Biochemist: What surface does this nanobody cover on its target, the DUF1344 domain-containing protein from Hyphomicrobiales?

The target sequence is MIGLVGLCSLAGLQATSAHAASVTNQNGEPHTLAVTEDGVKSELVVGAGETLTFCLTGCFITLPNGDRAALAGPESVELVGDGAIINR

The starting nanobody is EVQLVESGGGLVQPGRSLTLSCAASGFTVSINPMGWYRQAPGKQRELVAAIYGGSTVYADSVKGRFTISRDNAKNSIYLQMNSLRPEDTALYYCAADLVDDGSDAYWGQGTQVTVSS

Structure prediction before any mutation:
């Protein structure tokens, strides 16, 4: 966060790629999402109510219930139960 | 042995079309997430299109121009690239995310697409 007070025009300052996905865990306990990004498999632990940014260049995911999905990047994933709602 | 073999790349003029093919062996394409990635010089590799089950996804930059498809009889996936632009120039990779062993994705060697006047 830039807490700058100034005359600086910040248009485009953080015009980063808008292709990252977000995941929000709507459950009352941590849930783990398996993520394959750029061919590398990892686990993403999402705490209760936590929102994380991930999948910067697209990825495959595996949900706690074993369901799989592909993300192009800018999706919003809501973990509900052992599954998810994926907003494209 | 798992293998992915890409083909169909080449040099084309802007506005033209190409079809990329990826033949898979050692696993069944219809039951695994498959996708096309691309990497332009100096850039991160990015997902272009993916197919799993009856669902497809596309990067915003290619929606409406590129189409991913699957031929289960040939155990292959394809990328139809229409209305090609110079910014589509990249090395295109076929990738598979096989669930069973928790390993990293499998990659082909890539096929070069160059869009230039």
């Amino acid at each position: 966060m830039i807490g700058l007070v100034g005359l600086c025009s910040l248009a485009g300052l953080q015009a980063t790629s808008a292709h990252a996905a977000s995941v929000t865990n709507q459950n009352g306990e941590p849930h783990t999402l398996a993520v394959t990004e750029d061919g590398v498999k990892s686990e993403l632990v999402v705490g209760a109510g936590e929102t994380l940014t991930f999948c910067l260049t697209g990825c495959f995911i595996t949900l706690p219930n074993g369901d799989r999905a592909a993300l192009a990047g800018p999706e919003s994933v809501e973990l509900v139960g052992d599954g998810a709602i994926i907003n494209r | 042995e798992v293998q992915l073999v890409e083909s169909g790349g080449g040099l084309v003029q802007p506005g033209r079309s190409l079809t990329l093919s990826c033949a898979a062996s050692g696993f069944t394409v219809s039951i695994n997430p498959m996708g096309w990635y691309r990497q332009a010089p100096g850039k991160q590799r990015e997902l272009v299109a993916a197919i799993y089950g009856g669902s497809t996804v596309y990067a915003d930059s290619v929606k409406g121009r590129f189409t991913i498809s699957r031929d289960n009889a040939k155990n292959s996936i394809y990328l139809q690239m229409n209305s090609l632009r110079p910014e589509d120039t990249a090395l295109y990779y076929c990738a598979a995310d096989l669930v069973d062993d928790g390993s990293d994705a499998y990659w082909g060697q890539g096929t070069q697409v160059t869009v230039s006047s």

Structural biologist: It covers several strands and adjoining loops, around target T36 to K41, T57 to F60 and R68 to A72, numbering each chain sequentially. The binder's CDR3 meets the first stretch and reaches target F60 and R68, as does CDR1. CDR2 lies against target F60, R68 and A70, while framework residues meet target D38, G39, T57 and G58. All structures and outcomes here are computed predictions, untested by experiment. Each round alters the best design so far, called the template.

Biochemist: What does the first round, A50G/G53P/A59V, do to the interaction?

Structural biologist: It is predicted to tighten it, and this becomes the template. Binder position 50 gives up its packing on target F60, which binder Y37 now meets. Binder Y52 settles against target A69 and A70, while binder R45 stops packing on target D38. Binder P53 makes no steady contact, and V59 only grazes target A72. The interface may be reseating, but no single replacement can take the credit.

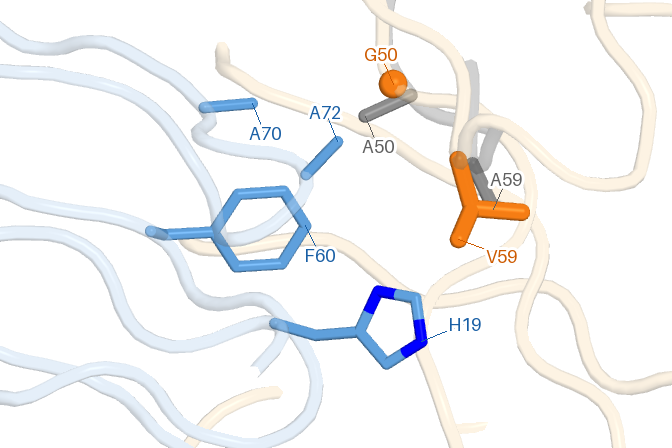
Binder A50G and A59V near target F60, A70 and A72, with old side chains gray, new ones orange and target residues blue. These views use one predicted model apiece and draw its polar contacts as dashes; the text goes by what most predictions agree on, which may be fewer bonds.

Biochemist: Is P33W enhancing, neutral or detrimental for affinity?

Structural biologist: Strongly detrimental, by prediction. Binder P33 in CDR1 rests against target F60 and R68, whereas the tryptophan variant cannot be placed reliably. The double ring is probably too large for that space.

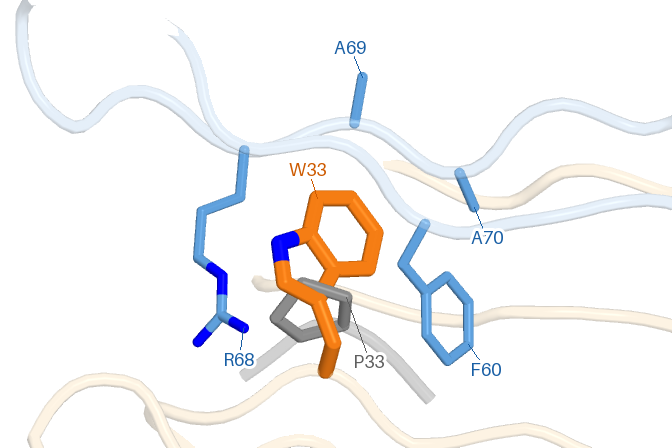
Binder P33W with target F60, R68, A69 and A70.

Biochemist: What happens to binding with Y52R/Y58W/D100M?

Structural biologist: Predicted binding deteriorates sharply. In the template, binder Y52 lies on target A69 and A70 and hydrogen-bonds to target R88. Binder Y58 and D100 only brush target A72 and R68, respectively. The variant has no dependable pose. Swapping a ring for a positive charge near target arginines is a plausible cause, though it is not isolated.

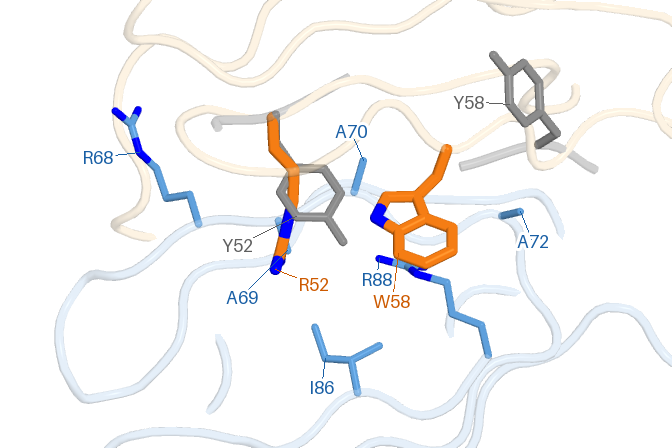
Binder Y52R and Y58W laid onto the template's pose, near target A69, A70, A72 and R88.

Biochemist: Does M34Y/D104W/A105L make it a weaker binder?

Structural biologist: Yes, it is predicted to be far weaker, with no convincing placement. In the template's CDR3, D104 contacts target V40 and hydrogen-bonds to the backbone of target K41, while binder A105 pairs backbone to backbone with target G39. Binder M34 only skims target F60. Added bulk may disrupt the close approach of the two backbones.

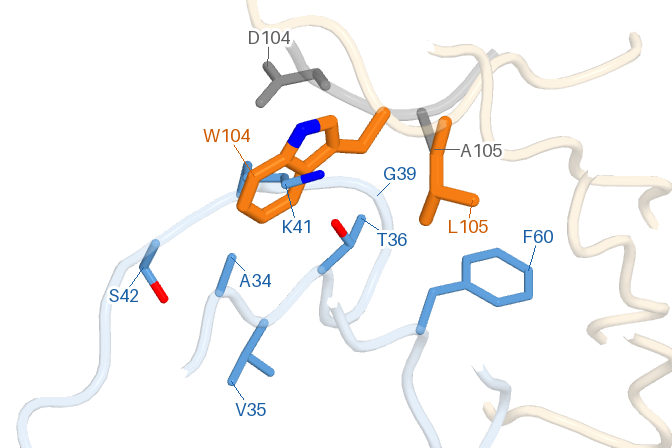
Binder D104W and A105L laid onto the template's pose, near target T36, G39, K41 and F60.

Biochemist: What does S103D do to the interaction?

Structural biologist: Nothing notable; the modelled interaction holds, and the template stays. Serine and aspartate at this CDR3 position both scarcely reach target K41, so the new negative charge gains no salt bridge.

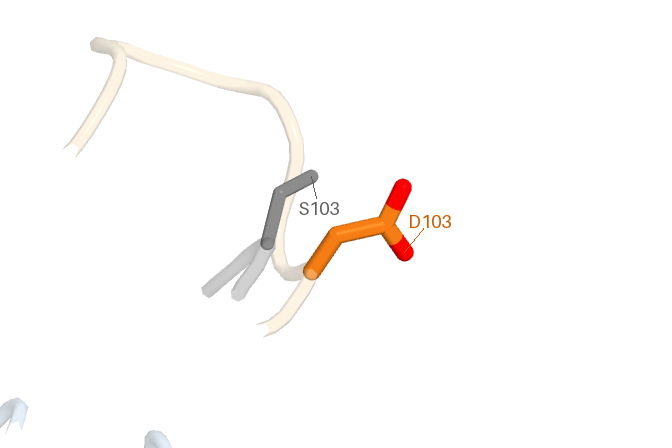
Binder S103D, with no target residue near enough to draw.

Biochemist: How would you classify the effect of G35Y/V57W/Y58M on affinity?

Structural biologist: Severely detrimental in the prediction, which finds no trustworthy pose. Binder V57 in CDR2 normally fits against target A70, A72 and R88, while binder G35 and Y58 lightly touch target F60 and A72, respectively. Two large rings in place of small residues may crowd this face, but their effects cannot be separated.

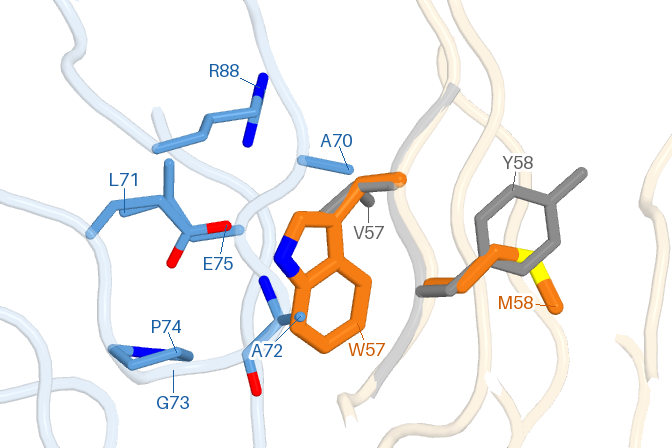
Binder V57W and Y58M laid onto the template's pose, near target A70, A72, E75 and R88.

Biochemist: What happens when the binder carries T56V/V59P/D104N?

Structural biologist: Binding is expected to deteriorate. Binder position 56 has no steady contact either way, and P59 now packs against target A72. Binder N104 keeps the contact with target V40 and the hydrogen bond to the K41 backbone, and adds target G39. These contacts do not explain the decline; the lost charge or proline's backbone constraint might.

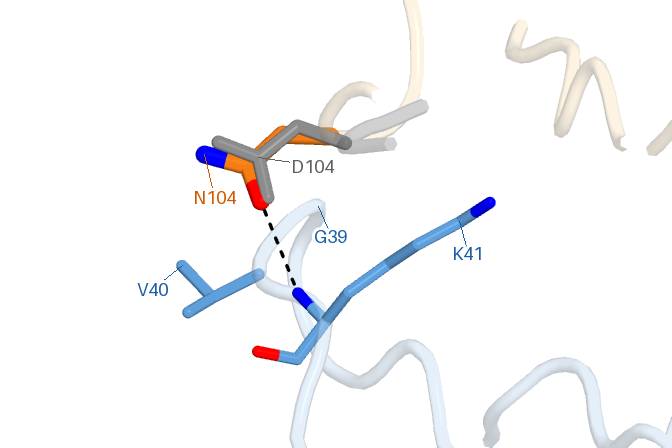
Binder D104N beside target G39, V40 and K41.

Biochemist: Does G102S/S103G weaken binding?

Structural biologist: Yes, computed binding is weaker. Binder position 102 still only grazes target K41, and binder G103 actually gains a backbone hydrogen bond to that lysine. Moving the glycine may change the shapes CDR3 prefers, since glycine permits turns that other residues resist.

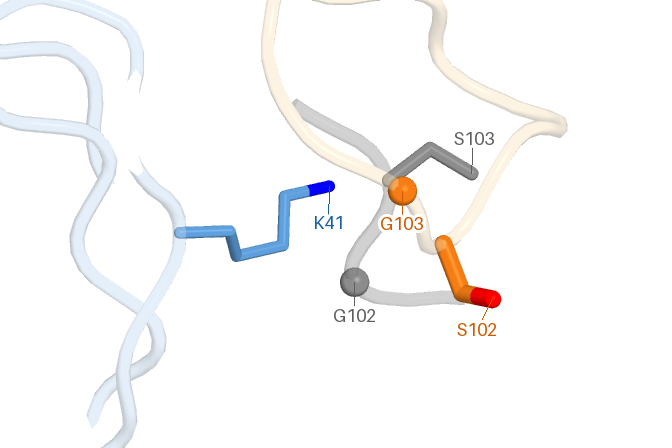
Binder G102S and S103G near target K41.

Biochemist: What does D104M do to the interaction?

Structural biologist: It greatly loosens the predicted interaction, leaving no reliable pose. This round isolates binder D104. Methionine's side chain is a poor partner for the backbone of target K41, which suggests that a short hydrogen-bond acceptor suits this strand.

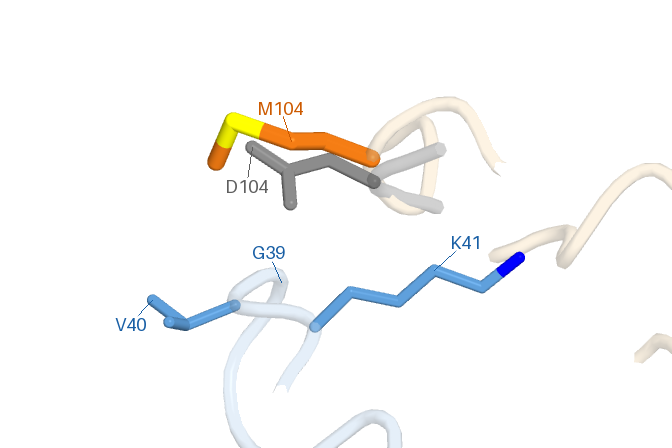
Binder D104M beside target G39, V40 and K41.

Biochemist: Is G102I/S103D enhancing, neutral or detrimental?

Structural biologist: Detrimental to predicted affinity. Binder I102 hardly touches target K41, and binder D103 gains a backbone hydrogen bond to it, so the contacts offer no explanation. Because S103D alone is neutral, suspicion falls on G102I, consistent with the loop preferring glycine there.

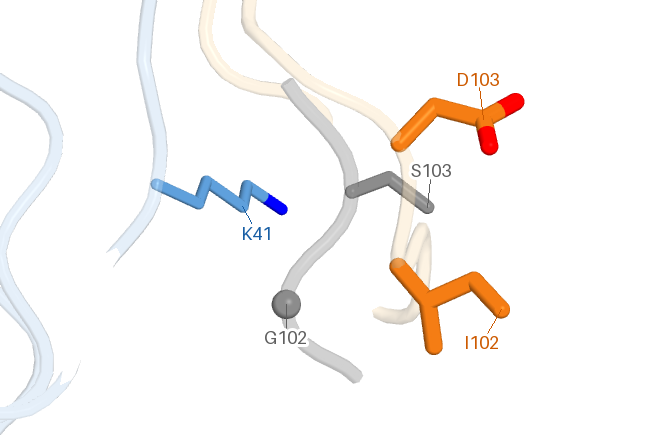
Binder G102I and S103D near target K41.

Biochemist: What happens to binding with M34F/D104L?

Structural biologist: Modelled binding deteriorates. Binder F34 only brushes target F60 and A70. Binder L104 loses aspartate's contacts with target V40 and K41 and just skims target G39, while binder A105 loses both its packing and its backbone hydrogen bond to that glycine. Leucine may be detaching this part of CDR3, although M34F could contribute.

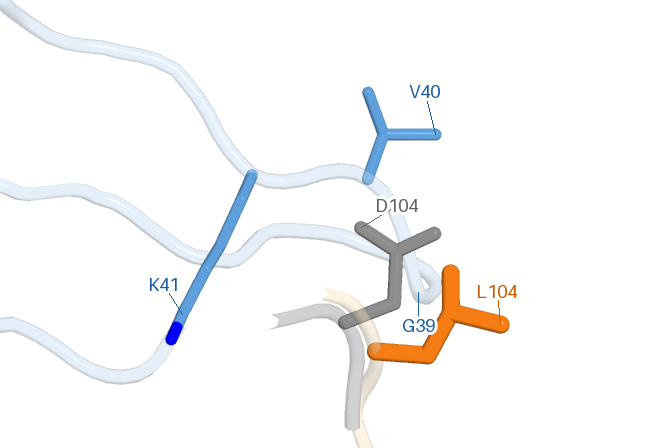
Binder D104L beside target G39, V40 and K41.

Biochemist: Is the binder weaker with D97W/D104K?

Structural biologist: Yes, much weaker by prediction, and it has no credible pose. Binder D97 in CDR3 hydrogen-bonds to target T36, lies against target F60, forms a salt bridge with target K41 and makes a backbone hydrogen bond with target R68. Removing both acids and adding a lysine near target K41 probably spoils the charge match, and tryptophan adds considerable bulk.

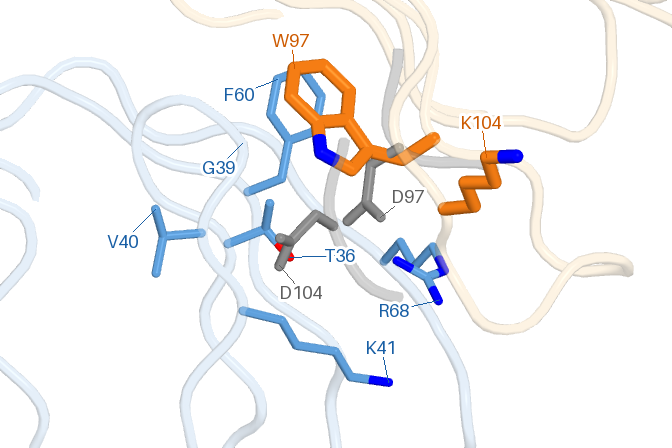
Binder D97W and D104K with target T36, K41, F60 and R68.

Biochemist: What does D100G/S103K/D104S do to the interaction?

Structural biologist: It is predicted to loosen it greatly, and the variant's placement is uncertain. CDR3 loses two negative charges and gains a positive one near target K41 and R68. That shift may be unfavorable, though losing binder D104 could be enough by itself.

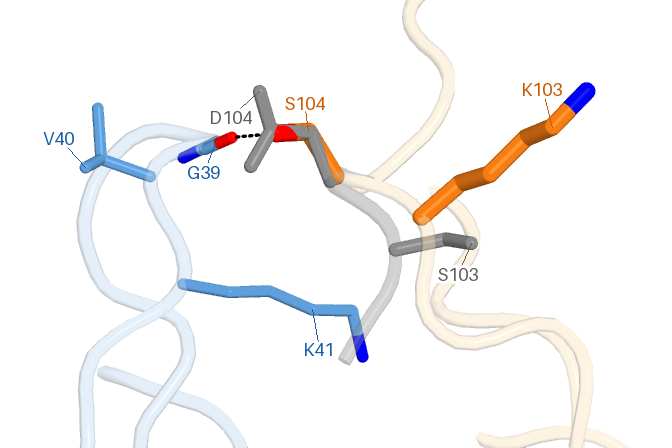
Binder S103K and D104S near target G39, V40 and K41.

Biochemist: How would you classify Y52W?

Structural biologist: Detrimental to computed affinity, so the template still dates from the first round. Binder W52 covers target A69 and A70 as tyrosine does, but loses the hydrogen bond to target R88. In this template nothing replaces that bond, which may account for the decline.

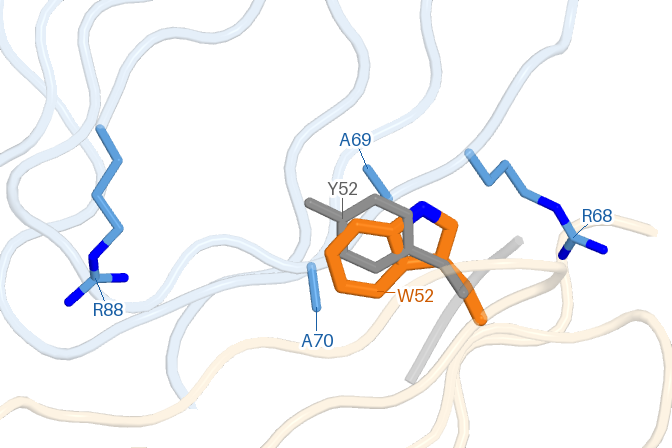
Binder Y52W with target R68, A69, A70 and R88.

Biochemist: What happens to binding with P33L?

Structural biologist: Predicted binding improves, and the replacement joins the template. Binder L33 retains the packing on target F60 and R68 and also reaches target A69. A moderately sized, flexible hydrophobic side chain seems to fill space that cannot accommodate tryptophan.

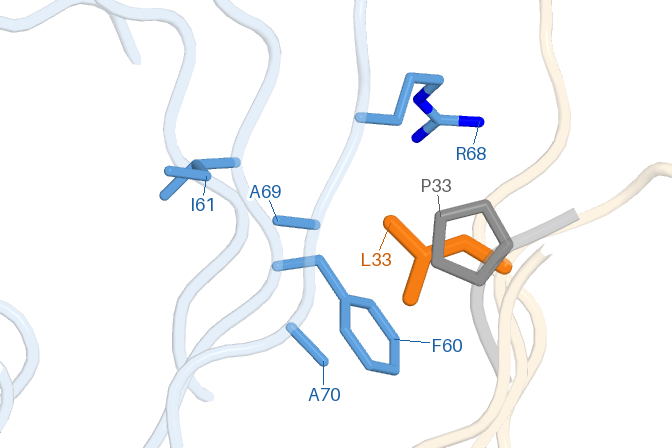
Binder P33L with target F60, R68, A69 and A70.

Biochemist: Does G50A/Y52W make it a weaker binder?

Structural biologist: No, it is predicted to be stronger, and both replacements are kept. The restored binder A50 lightly touches target F60 as well as A70. Binder W52 again covers target A69 and A70 and lacks the bond to R88, but now hydrogen-bonds to the backbone of target R68. Packing on target A72 passes from binder V57 to V59. Since Y52W alone does worse in the earlier template, binder A50, L33 or both may help position the ring.

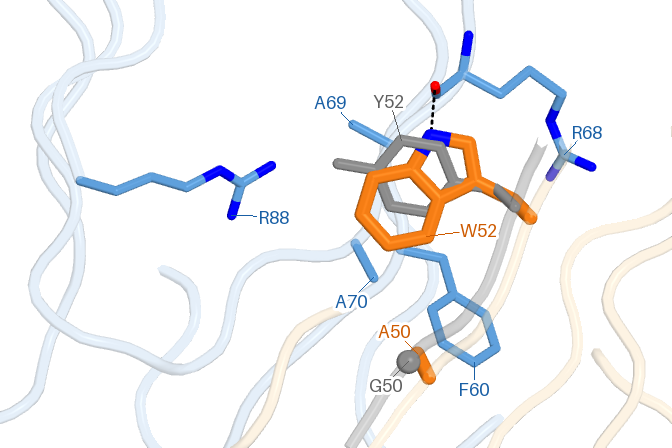
Binder G50A and Y52W with target F60, R68, A69, A70 and R88.

Biochemist: Which design is best overall?

Structural biologist: That one, which carries P33L/Y52W/G53P/A59V relative to the start. It is predicted to be far better than the starting nanobody, and its interface is modelled with confidence.

Its sequence is EVQLVESGGGLVQPGRSLTLSCAASGFTVSINLMGWYRQAPGKQRELVAAIWPGSTVYVDSVKGRFTISRDNAKNSIYLQMNSLRPEDTALYYCAADLVDDGSDAYWGQGTQVTVSS

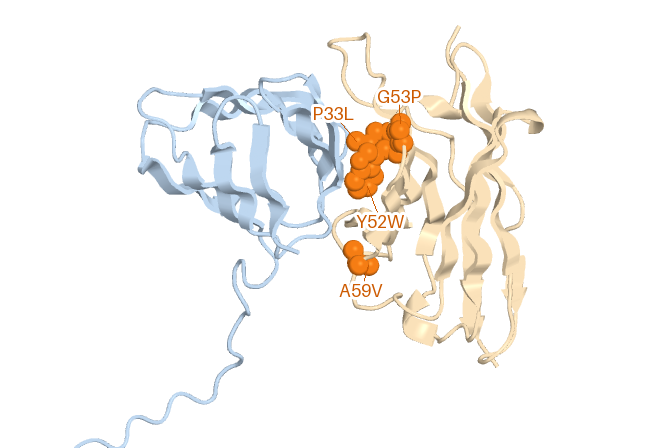
The final complex, with the target pale blue, the binder pale orange and side chains that differ from the start as orange spheres.

Biochemist: So what does this target want from a binder?

Structural biologist: The predictions favor short acidic side chains at binder positions 97 and 104. In the final design, D97 forms salt bridges with target K41 and R68, and D104 hydrogen-bonds to the backbone of target K41. Nearby, they favor keeping binder A105, paired with target G39, and probably glycine at 102, while 103 tolerates serine or aspartate.

Over target F60 and A69 to A72, they favor fitted hydrophobic contacts from binder L33, Y37, V57 and V59, plus an aromatic ring at 52 that can also hydrogen-bond. Tryptophan comes out ahead there only in the design with L33 and A50. Binder framework residues Q44, R45, L47 and W107 hold the target loops around D38 and T57, though no round varies them.

The predictions argue against tryptophan at binder 33 and against replacing D104. Less directly, because those replacements come in groups, they disfavor large rings at binder 35, 57 and 97, and added positive charge facing target K41, R68 or R88.